# Substitutions in an antibody Fv against a Flavobacterium HTH-like domain-containing protein

Target sequence: MSIAELGVILSDMYNNSPKEDAALMIRLFGIRYAAEIKKDNYSNEEIMKASGISNLYLNELSKGLKLSEYVSPKQL

Starting Fv: VH: QVQLQESGPGLVKPSQTLSLTCSFSGFSLSTYDVGIGWIRQPSGKGLEWLAYIGRYDKKYYNPSLKSRLTISKDTSKNQVSLKITSVTAADTAVYFCARELPFGASYWGQGTLVTVSS VL: DIQMTQSTSSLSASVGDRVTITCRASQRIKKHVAWYQQKPGKAVKLLIYYVSYLESGVPSRFSGSGSGTDYTLTISSLQQEDFATYFCQQSFKYPRTFGQGTKLEIK

The two are predicted to dock like this:
């Protein structure tokens, strides 16, 4: 997947969730797409820029990627 | 490079089972929210979405065909199969497979014609 | 099921024209709209996703807009290679559904 495709997915998850869950959606994105992000060595900054989400949330994406080492997304 | 290719029987008799195979390369079904979808188009008509299979065998079917559809995958061969039981002339169409993302079908095969005729 | 309606089944235009194709959803779909181009003998091509994002390699004369239930595809200056059939699709809910298609023909 391209950075642009990942950015649209992240933007959709963030903007179409309840506001109290917005930061959690960024972490969930990092858990779900960690393999794709790591495979192509995409920078977290590039993905955040493509999503249009404030760089104030950059650490939330990093936390999601780290959490992917310990958890897996639900099978739905 | 992303590529998809359909293969099918060409001709199927009414009441038989239609079996289709999608062979793909350049991407993996192990990626979250990346899957294979099947779409068909009768001659001179529109597109009808049929089924999807993704990570962890996550499956969706078009309810208008209900229990007639079965989708499955063989990740070791990079192949996805679609079966349609009890076919009629209404199932005559070009059948496409495509790489599906949450926002659309980003790459399509060329399609394979299946004709249902006695 | 969410129905997608393209009210125009065919449209005649000349090279250089500005062309607009419309699509209406039977319910709000939160910008989950894609547009596809189909030519005889070629694979179906994704043009636009998430209302307005151009797929890689798609010329900038193609654009998309809309919200709620009403969405449009615009070709700002029609070229010879743009004569094709165009489909909208919603990706908000399963089953995915397509509009009926709009065939763009040479006048």
């Amino acid at each position: 997947m391209s950075i642009a495709e990942l950015g649209v997915i992240l933007s959709d998850m963030y903007n179409n969730s309840p506001k109290e869950d917005a930061a959690l959606m960024i972490r969930l994105f990092g858990i779900r797409y960690a393999a794709e992000i790591k495979k192509d060595n995409y920078s977290n900054e590039e993905i955040m820029k493509a999503s249009g989400i404030s760089n104030l949330y950059l650490n939330e994406l990093s936390k999601g990627l780290k959490l992917s080492e310990y958890v897996s997304p639900k099978q739905l | 490079q992303v590529q998809l290719q359909e293969s099918g029987p060409g001709l199927v008799k009414p009441s038989q089972t239609l079996s289709l195979t999608c062979s793909f390369s350049g991407f993996s079904l192990s990626t979250y929210d990346v899957g294979i979808g099947w779409i068909r188009q009768p001659s001179g008509k529109g597109l009808e979405w049929l089924a999807y299979i993704g990570r962890y065998d996550k499956k969706y079917y078009n309810p208008s065909l209900k229990s007639r559809l079965t989708i499955s995958k063989d990740t070791s061969k990079n192949q996805v199969s679609l079966k349609i039981t009890s076919v009629t002339a209404a199932d005559t169409a070009v059948y496409f497979c495509a790489r599906e993302l949450p926002f659309g079908a980003s790459y399509w095969g060329q399609g394979t014609l299946v004709t249902v005729s006695s | 099921d969410i129905q997608m309606t393209q009210s125009t089944s065919s449209l005649s235009a000349s090279v250089g024209d500005r062309v607009t194709i419309t699509c209406r959803a039977s319910q709000r779909i939160k910008k989950h709209v894609a547009w596809y181009q189909q030519k005889p003998g070629k694979a179906v091509k994704l043009l636009i996703y998430y209302v307005s994002y151009l797929e890689s390699g798609v010329p900038s004369r193609f654009s998309g807009s809309g919200s709620g239930t009403d969405y449009t595809l615009t070709i700002s200056s029609l070229q010879q290679e743009d004569f094709a059939t165009y489909f909208c699709q919603q990706s908000f809910k399963y089953p995915r559904t397509f509009g009926q298609g709009t065939k763009l023909e040479i006048k």

The site on this HTH-like protein included a helical face bearing Glu5, Val8, Ile9 and Asp12, a helical patch of Arg32, Tyr33 and Glu36, and a loop from Pro73 to Leu76. The light chain and CDR-H3 covered the first region, CDR-H1 the second, and CDR-H2 reached the loop.

Antibody residues are labelled heavy or light and numbered sequentially along each chain. However believable, the structures and binding effects described here were computed and never measured.

## Heavy P102M

Heavy P102M was predicted to impair binding. In CDR-H3, the proline had rested against target Ile9, whereas the mutant could not be placed reliably. Methionine is also hydrophobic, so proline's compact shape or backbone restraint may have mattered. The starting Fv remained the template.

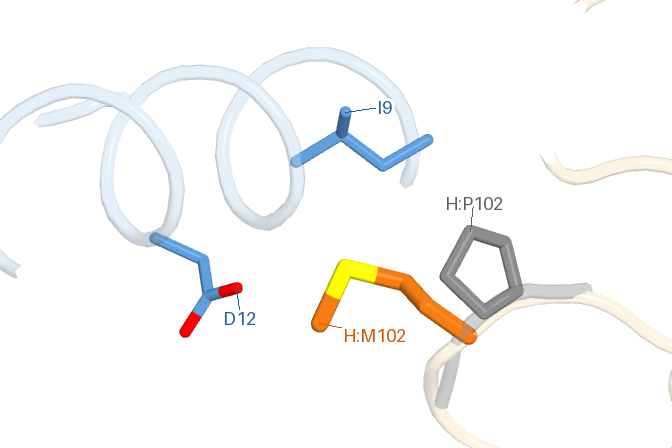
Heavy P102M near target Ile9 and Asp12, with the old side chain gray, the new one orange and target residues blue. These views use one predicted model apiece and draw its polar contacts as dashes; the description keeps to bonds found in a majority of the models.

## Heavy Y56R

Predicted affinity was essentially unchanged by heavy Y56R. Like the CDR-H2 tyrosine, arginine lay against target Gln75. It added a backbone hydrogen bond there without evident benefit, and was not kept.

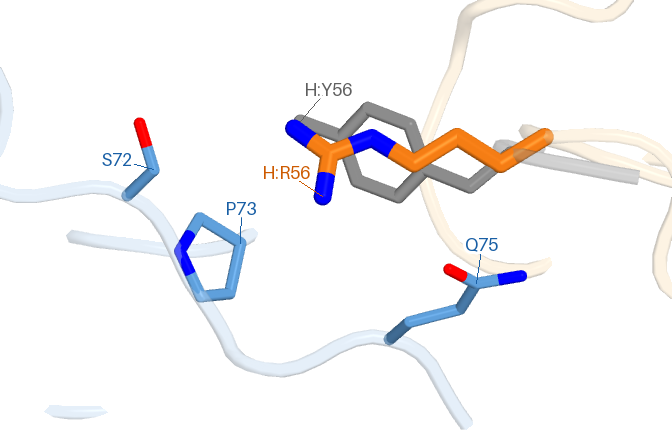
Heavy Y56R beside target Ser72, Pro73 and Gln75.

## Heavy T31V and Y32P, light Y50F

Together, heavy T31V, heavy Y32P and light Y50F left predicted affinity about level. They removed hydrogen bonds to target Glu36, Arg32 and Asp12, respectively, but much of the packing survived, and heavy Val31 also reached target Met1. Nonpolar contact may have offset the losses. The template stayed the same.

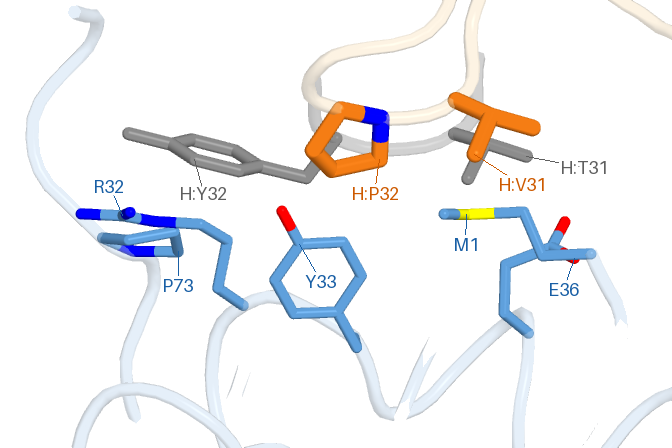
Heavy Y32P and T31V with target Met1, Arg32, Tyr33, Glu36 and Pro73.

## Light Y49N

The light Y49N mutant was predicted to bind more weakly and was dropped. This framework tyrosine had covered target Val8, a task probably ill suited to a short, polar asparagine. No dependable model of the complex emerged.

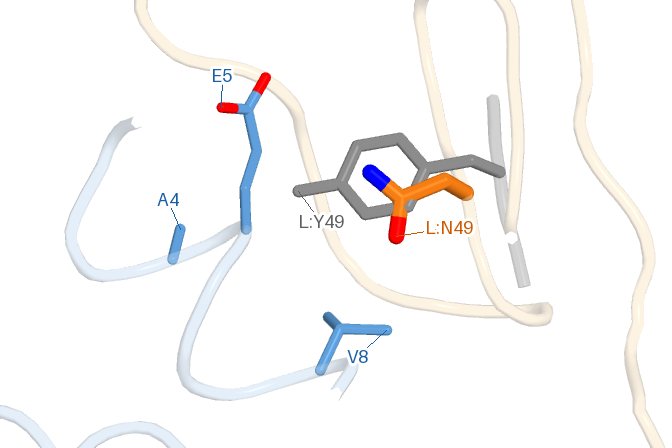
Light Y49N near target Ala4, Glu5 and Val8.

## Heavy T31A, light Y50G and E55D

Predicted affinity decreased with heavy T31A, light Y50G and light E55D, so none was retained. The first two removed side chains that had hydrogen-bonded to target Glu36 and Asp12, while the third preserved a negative charge that had sat near target Glu5. The mutant's placement was uncertain, and no single substitution could be blamed.

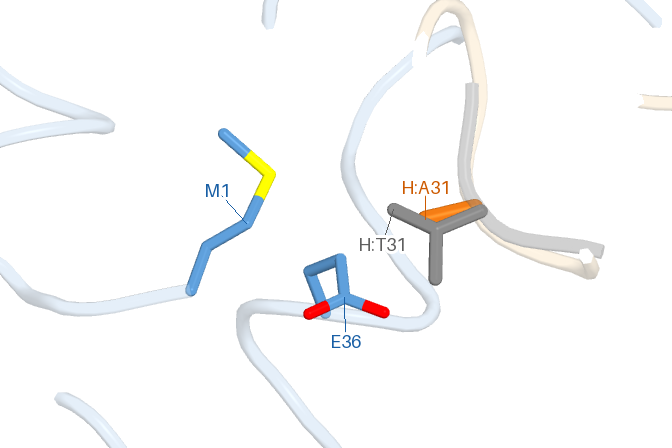
Heavy T31A with target Met1 and Glu36.

## Heavy Y56Q and Y60E, light E55Q

Combining heavy Y56Q and Y60E with light E55Q was expected to enhance affinity. Heavy Gln56 maintained contact with target Gln75, heavy position 60 gave up a marginal contact with target Leu76, and heavy Pro102 lost its packing against target Ile9. Neutral light Gln55 plausibly relieved repulsion from target Glu5, although its effect was not isolated. This mutant became the template.

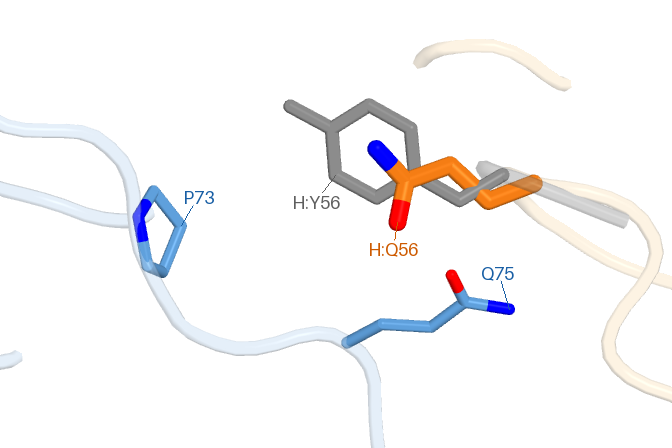
Heavy Y56Q beside target Pro73 and Gln75.

## Light Y49L

Light Y49L was expected to reduce affinity and was not adopted. Leucine contacted target Glu5 as well as Val8, and new contacts appeared elsewhere, but neighbouring light Tyr50 lost its hydrogen bond and packing with target Asp12. Hydrophobicity alone apparently could not replace the tyrosine, whose ring may have helped position its neighbour.

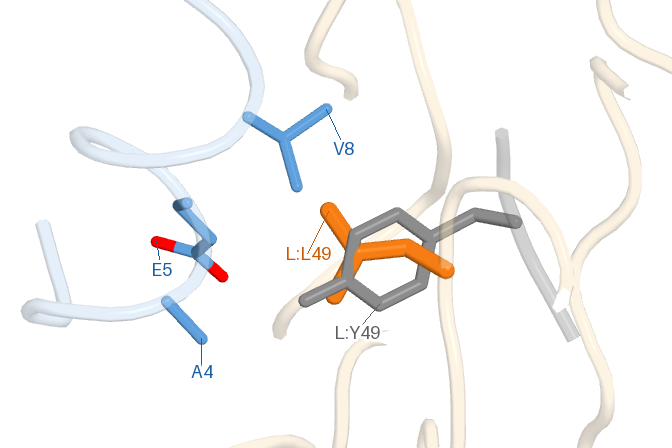
Light Y49L near target Ala4, Glu5 and Val8.

## Heavy Y32N and S106T, light Y50T

A mutant carrying heavy Y32N, heavy S106T and light Y50T was predicted to bind more weakly. Heavy Asn32 hydrogen-bonded to the backbone of target Arg32 but no longer reached target Pro73 or Leu76. Light Thr50 lost target Asp12 and only grazed Val8, while heavy position 106 stayed peripheral. A new salt bridge from heavy Asp33 to target Arg32 seemingly could not offset the missing rings, and the template stood.

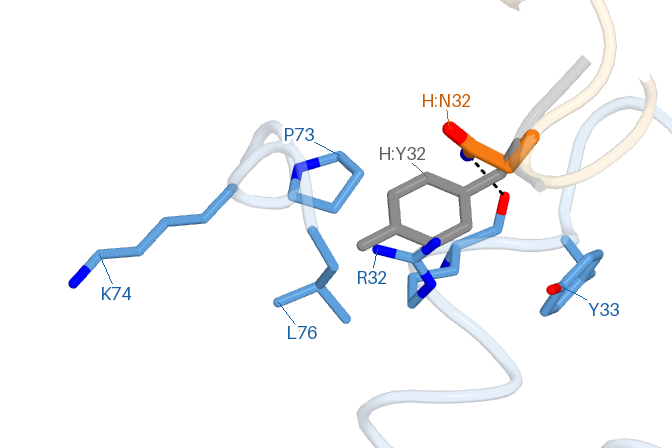
Heavy Y32N among target Arg32, Tyr33, Pro73, Lys74 and Leu76.

## Heavy Y32K

Predicted affinity decreased sharply with heavy Y32K, which was discarded. The tyrosine had hydrogen-bonded to target Arg32 and nestled against target Tyr33, Pro73 and Leu76. The mutant gave no trustworthy structure, but since proline had been tolerated in an earlier combination, a positive charge beside target Arg32 may have mattered beyond the loss of the ring.

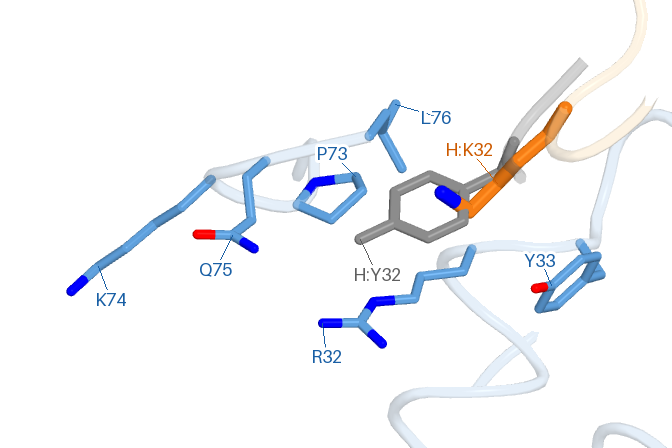
Heavy Y32K with target Arg32, Tyr33 and Pro73 through Leu76.

## Heavy Y32N, Q56T and R99N

Heavy Y32N, Q56T and R99N were predicted to impair binding severely and were set aside. They replaced the CDR-H1 ring, a glutamine touching target Gln75, and the CDR-H3 arginine that had formed a salt bridge with target Glu5. The complex could not be modelled with confidence, and the individual costs remained unknown.

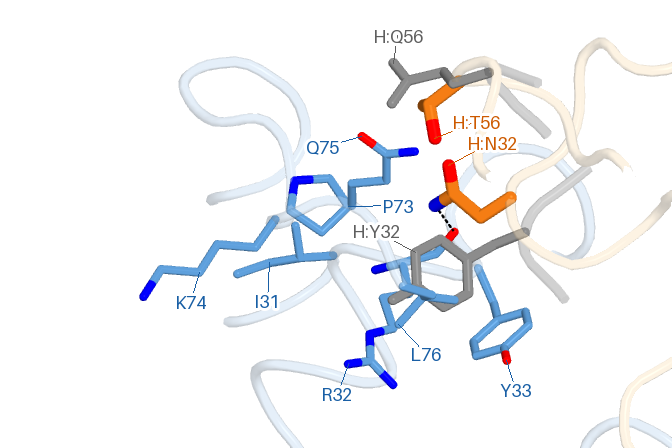
Heavy Y32N and Q56T near target Arg32, Tyr33 and Pro73 through Leu76.

## Heavy R55Y, light S52T

Predicted affinity increased greatly with heavy R55Y and light S52T. The CDR-H2 arginine had merely brushed target Pro73; tyrosine hydrogen-bonded to its backbone and lay against both it and target Gln75. Heavy Tyr32 also gained contact with target Gln75 and a hydrogen bond to the target Leu76 backbone.

Aromatic rings pack well against proline, and light position 52 made no lasting target contact before or after. The tyrosine was therefore the likelier contributor, though it was never tested alone. Both substitutions entered the template.

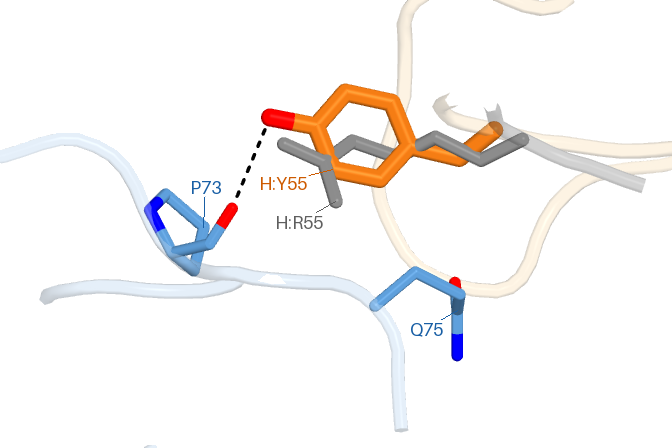
Heavy R55Y beside target Pro73 and Gln75.

## Heavy D33N, light H32D and Y49L

Heavy D33N with light H32D and Y49L was expected to reduce affinity substantially. Heavy Asp33 had hydrogen-bonded to target Tyr33 and Gln75, light H32D put an acid at a position near target Asp12, and light Y49L had already been unfavorable alone. Any of these could have contributed, but the binding geometry was unresolved. None was carried forward.

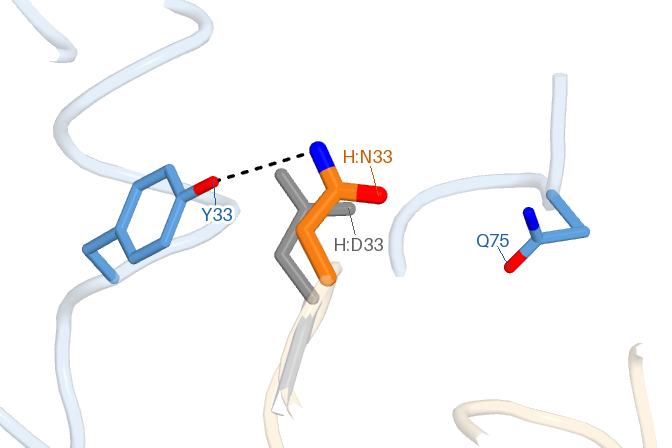
Heavy D33N with target Tyr33 and Gln75.

## Heavy L101I and S106Q, light Y49A

With heavy L101I, heavy S106Q and light Y49A, the Fv was predicted to bind far more weakly. Heavy Ile101 kept contact with target Glu5 but lost Met1, and light Ala49 no longer held against the target. Heavy Gln106 gained a hydrogen bond to target Glu5 while heavy Arg99 lost its salt bridge there, probably a poor exchange. The template was unchanged.

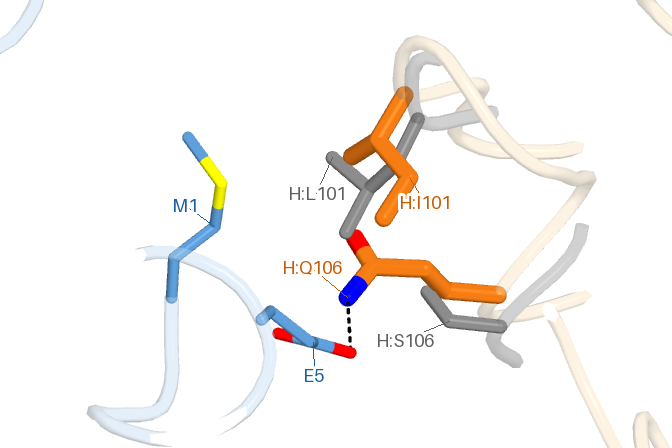
Heavy L101I and S106Q near target Met1 and Glu5.

## Light Y53V

Light Y53V was predicted to improve binding and joined the template. Both the old and new CDR-L2 side chains rested on target Val8, so the contacts did not explain the gain. A compact nonpolar group may simply have fitted better.

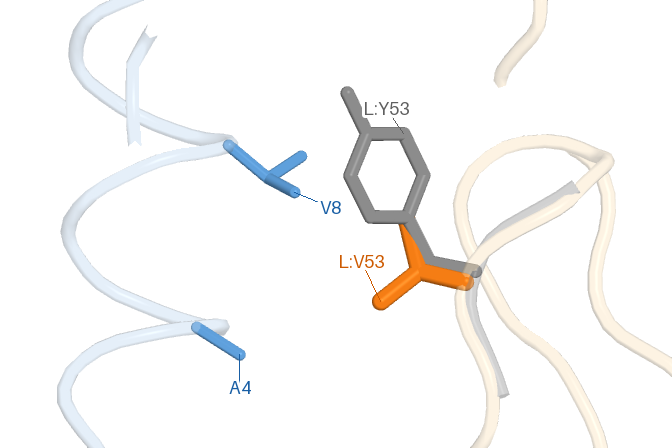
Light Y53V beside target Ala4 and Val8.

## Heavy E100Q

Heavy E100Q made little difference to predicted affinity and was not kept. Neither side chain at this CDR-H3 position engaged the target consistently, which may explain why removing the charge hardly mattered.

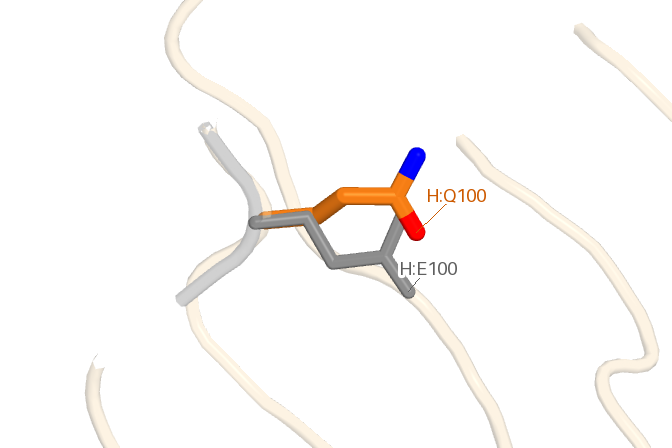
Heavy E100Q, with no target residue near enough to draw.

## Heavy Y55S and K58F

Heavy Y55S and K58F were expected to reduce affinity markedly, and the template was retained. Serine hydrogen-bonded to target Gln75 but lost the tyrosine's packing and its bond to the target Pro73 backbone. Phenylalanine touched target Gln75 and Leu76 but could not reproduce lysine's hydrogen bond to the latter's backbone. Heavy Tyr32 also lost its bond there, and light Tyr49 parted from target Glu5, suggesting a wider disturbance.

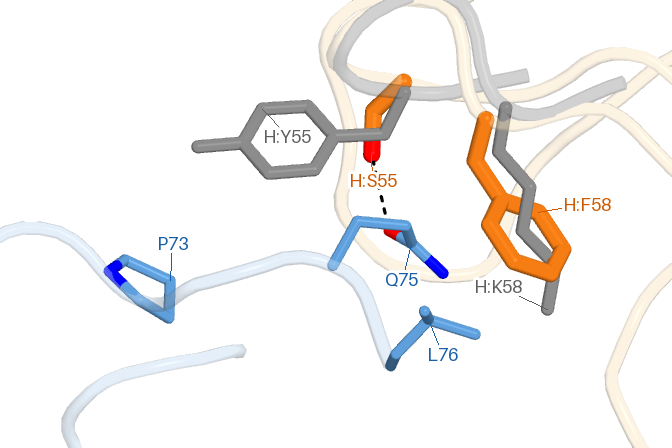
Heavy K58F and Y55S with target Pro73, Gln75 and Leu76.

## The final design and what the predictions favored

The best design carried heavy R55Y, Y56Q and Y60E with light S52T, Y53V and E55Q. It was predicted to bind far more tightly than the starting Fv, through a confidently modelled interface.

Final Fv: VH: QVQLQESGPGLVKPSQTLSLTCSFSGFSLSTYDVGIGWIRQPSGKGLEWLAYIGYQDKKEYNPSLKSRLTISKDTSKNQVSLKITSVTAADTAVYFCARELPFGASYWGQGTLVTVSS VL: DIQMTQSTSSLSASVGDRVTITCRASQRIKKHVAWYQQKPGKAVKLLIYYVTVLQSGVPSRFSGSGSGTDYTLTISSLQQEDFATYFCQQSFKYPRTFGQGTKLEIK

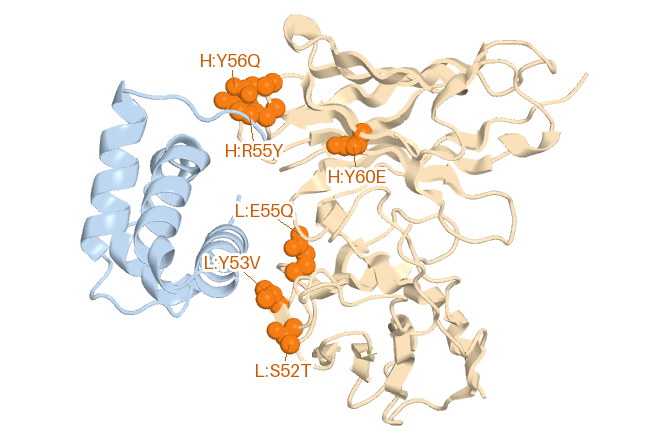
The final complex, with the target pale blue, the binder pale orange and side chains differing from the start as orange spheres.

At the target's Pro73 to Leu76 loop, the predictions favored aromatic packing combined with hydrogen bonds to the target backbone, supplied by heavy Tyr32 and Tyr55 with polar support from heavy Gln56 and Lys58. Heavy Tyr32 and Asp33 linked this region to target Arg32 and Tyr33.

On the helical face, the favored designs met target Glu5 with positive heavy Arg99 and a neutral residue at light position 55. They covered target Val8 and Ile9 with heavy Pro102 and Phe103 and light Tyr49, Tyr50 and the smaller Val53, with light Tyr50 also bonding to target Asp12.

The predictions argued most directly against replacing light Tyr49, placing lysine at heavy position 32, or exchanging heavy Pro102 for methionine. Evidence for preserving heavy Asp33, Tyr55, Lys58 and Arg99 came only from combined substitutions. An added hydrogen bond did not ensure higher predicted affinity, particularly when aromatic packing or the salt bridge to target Glu5 was lost with it.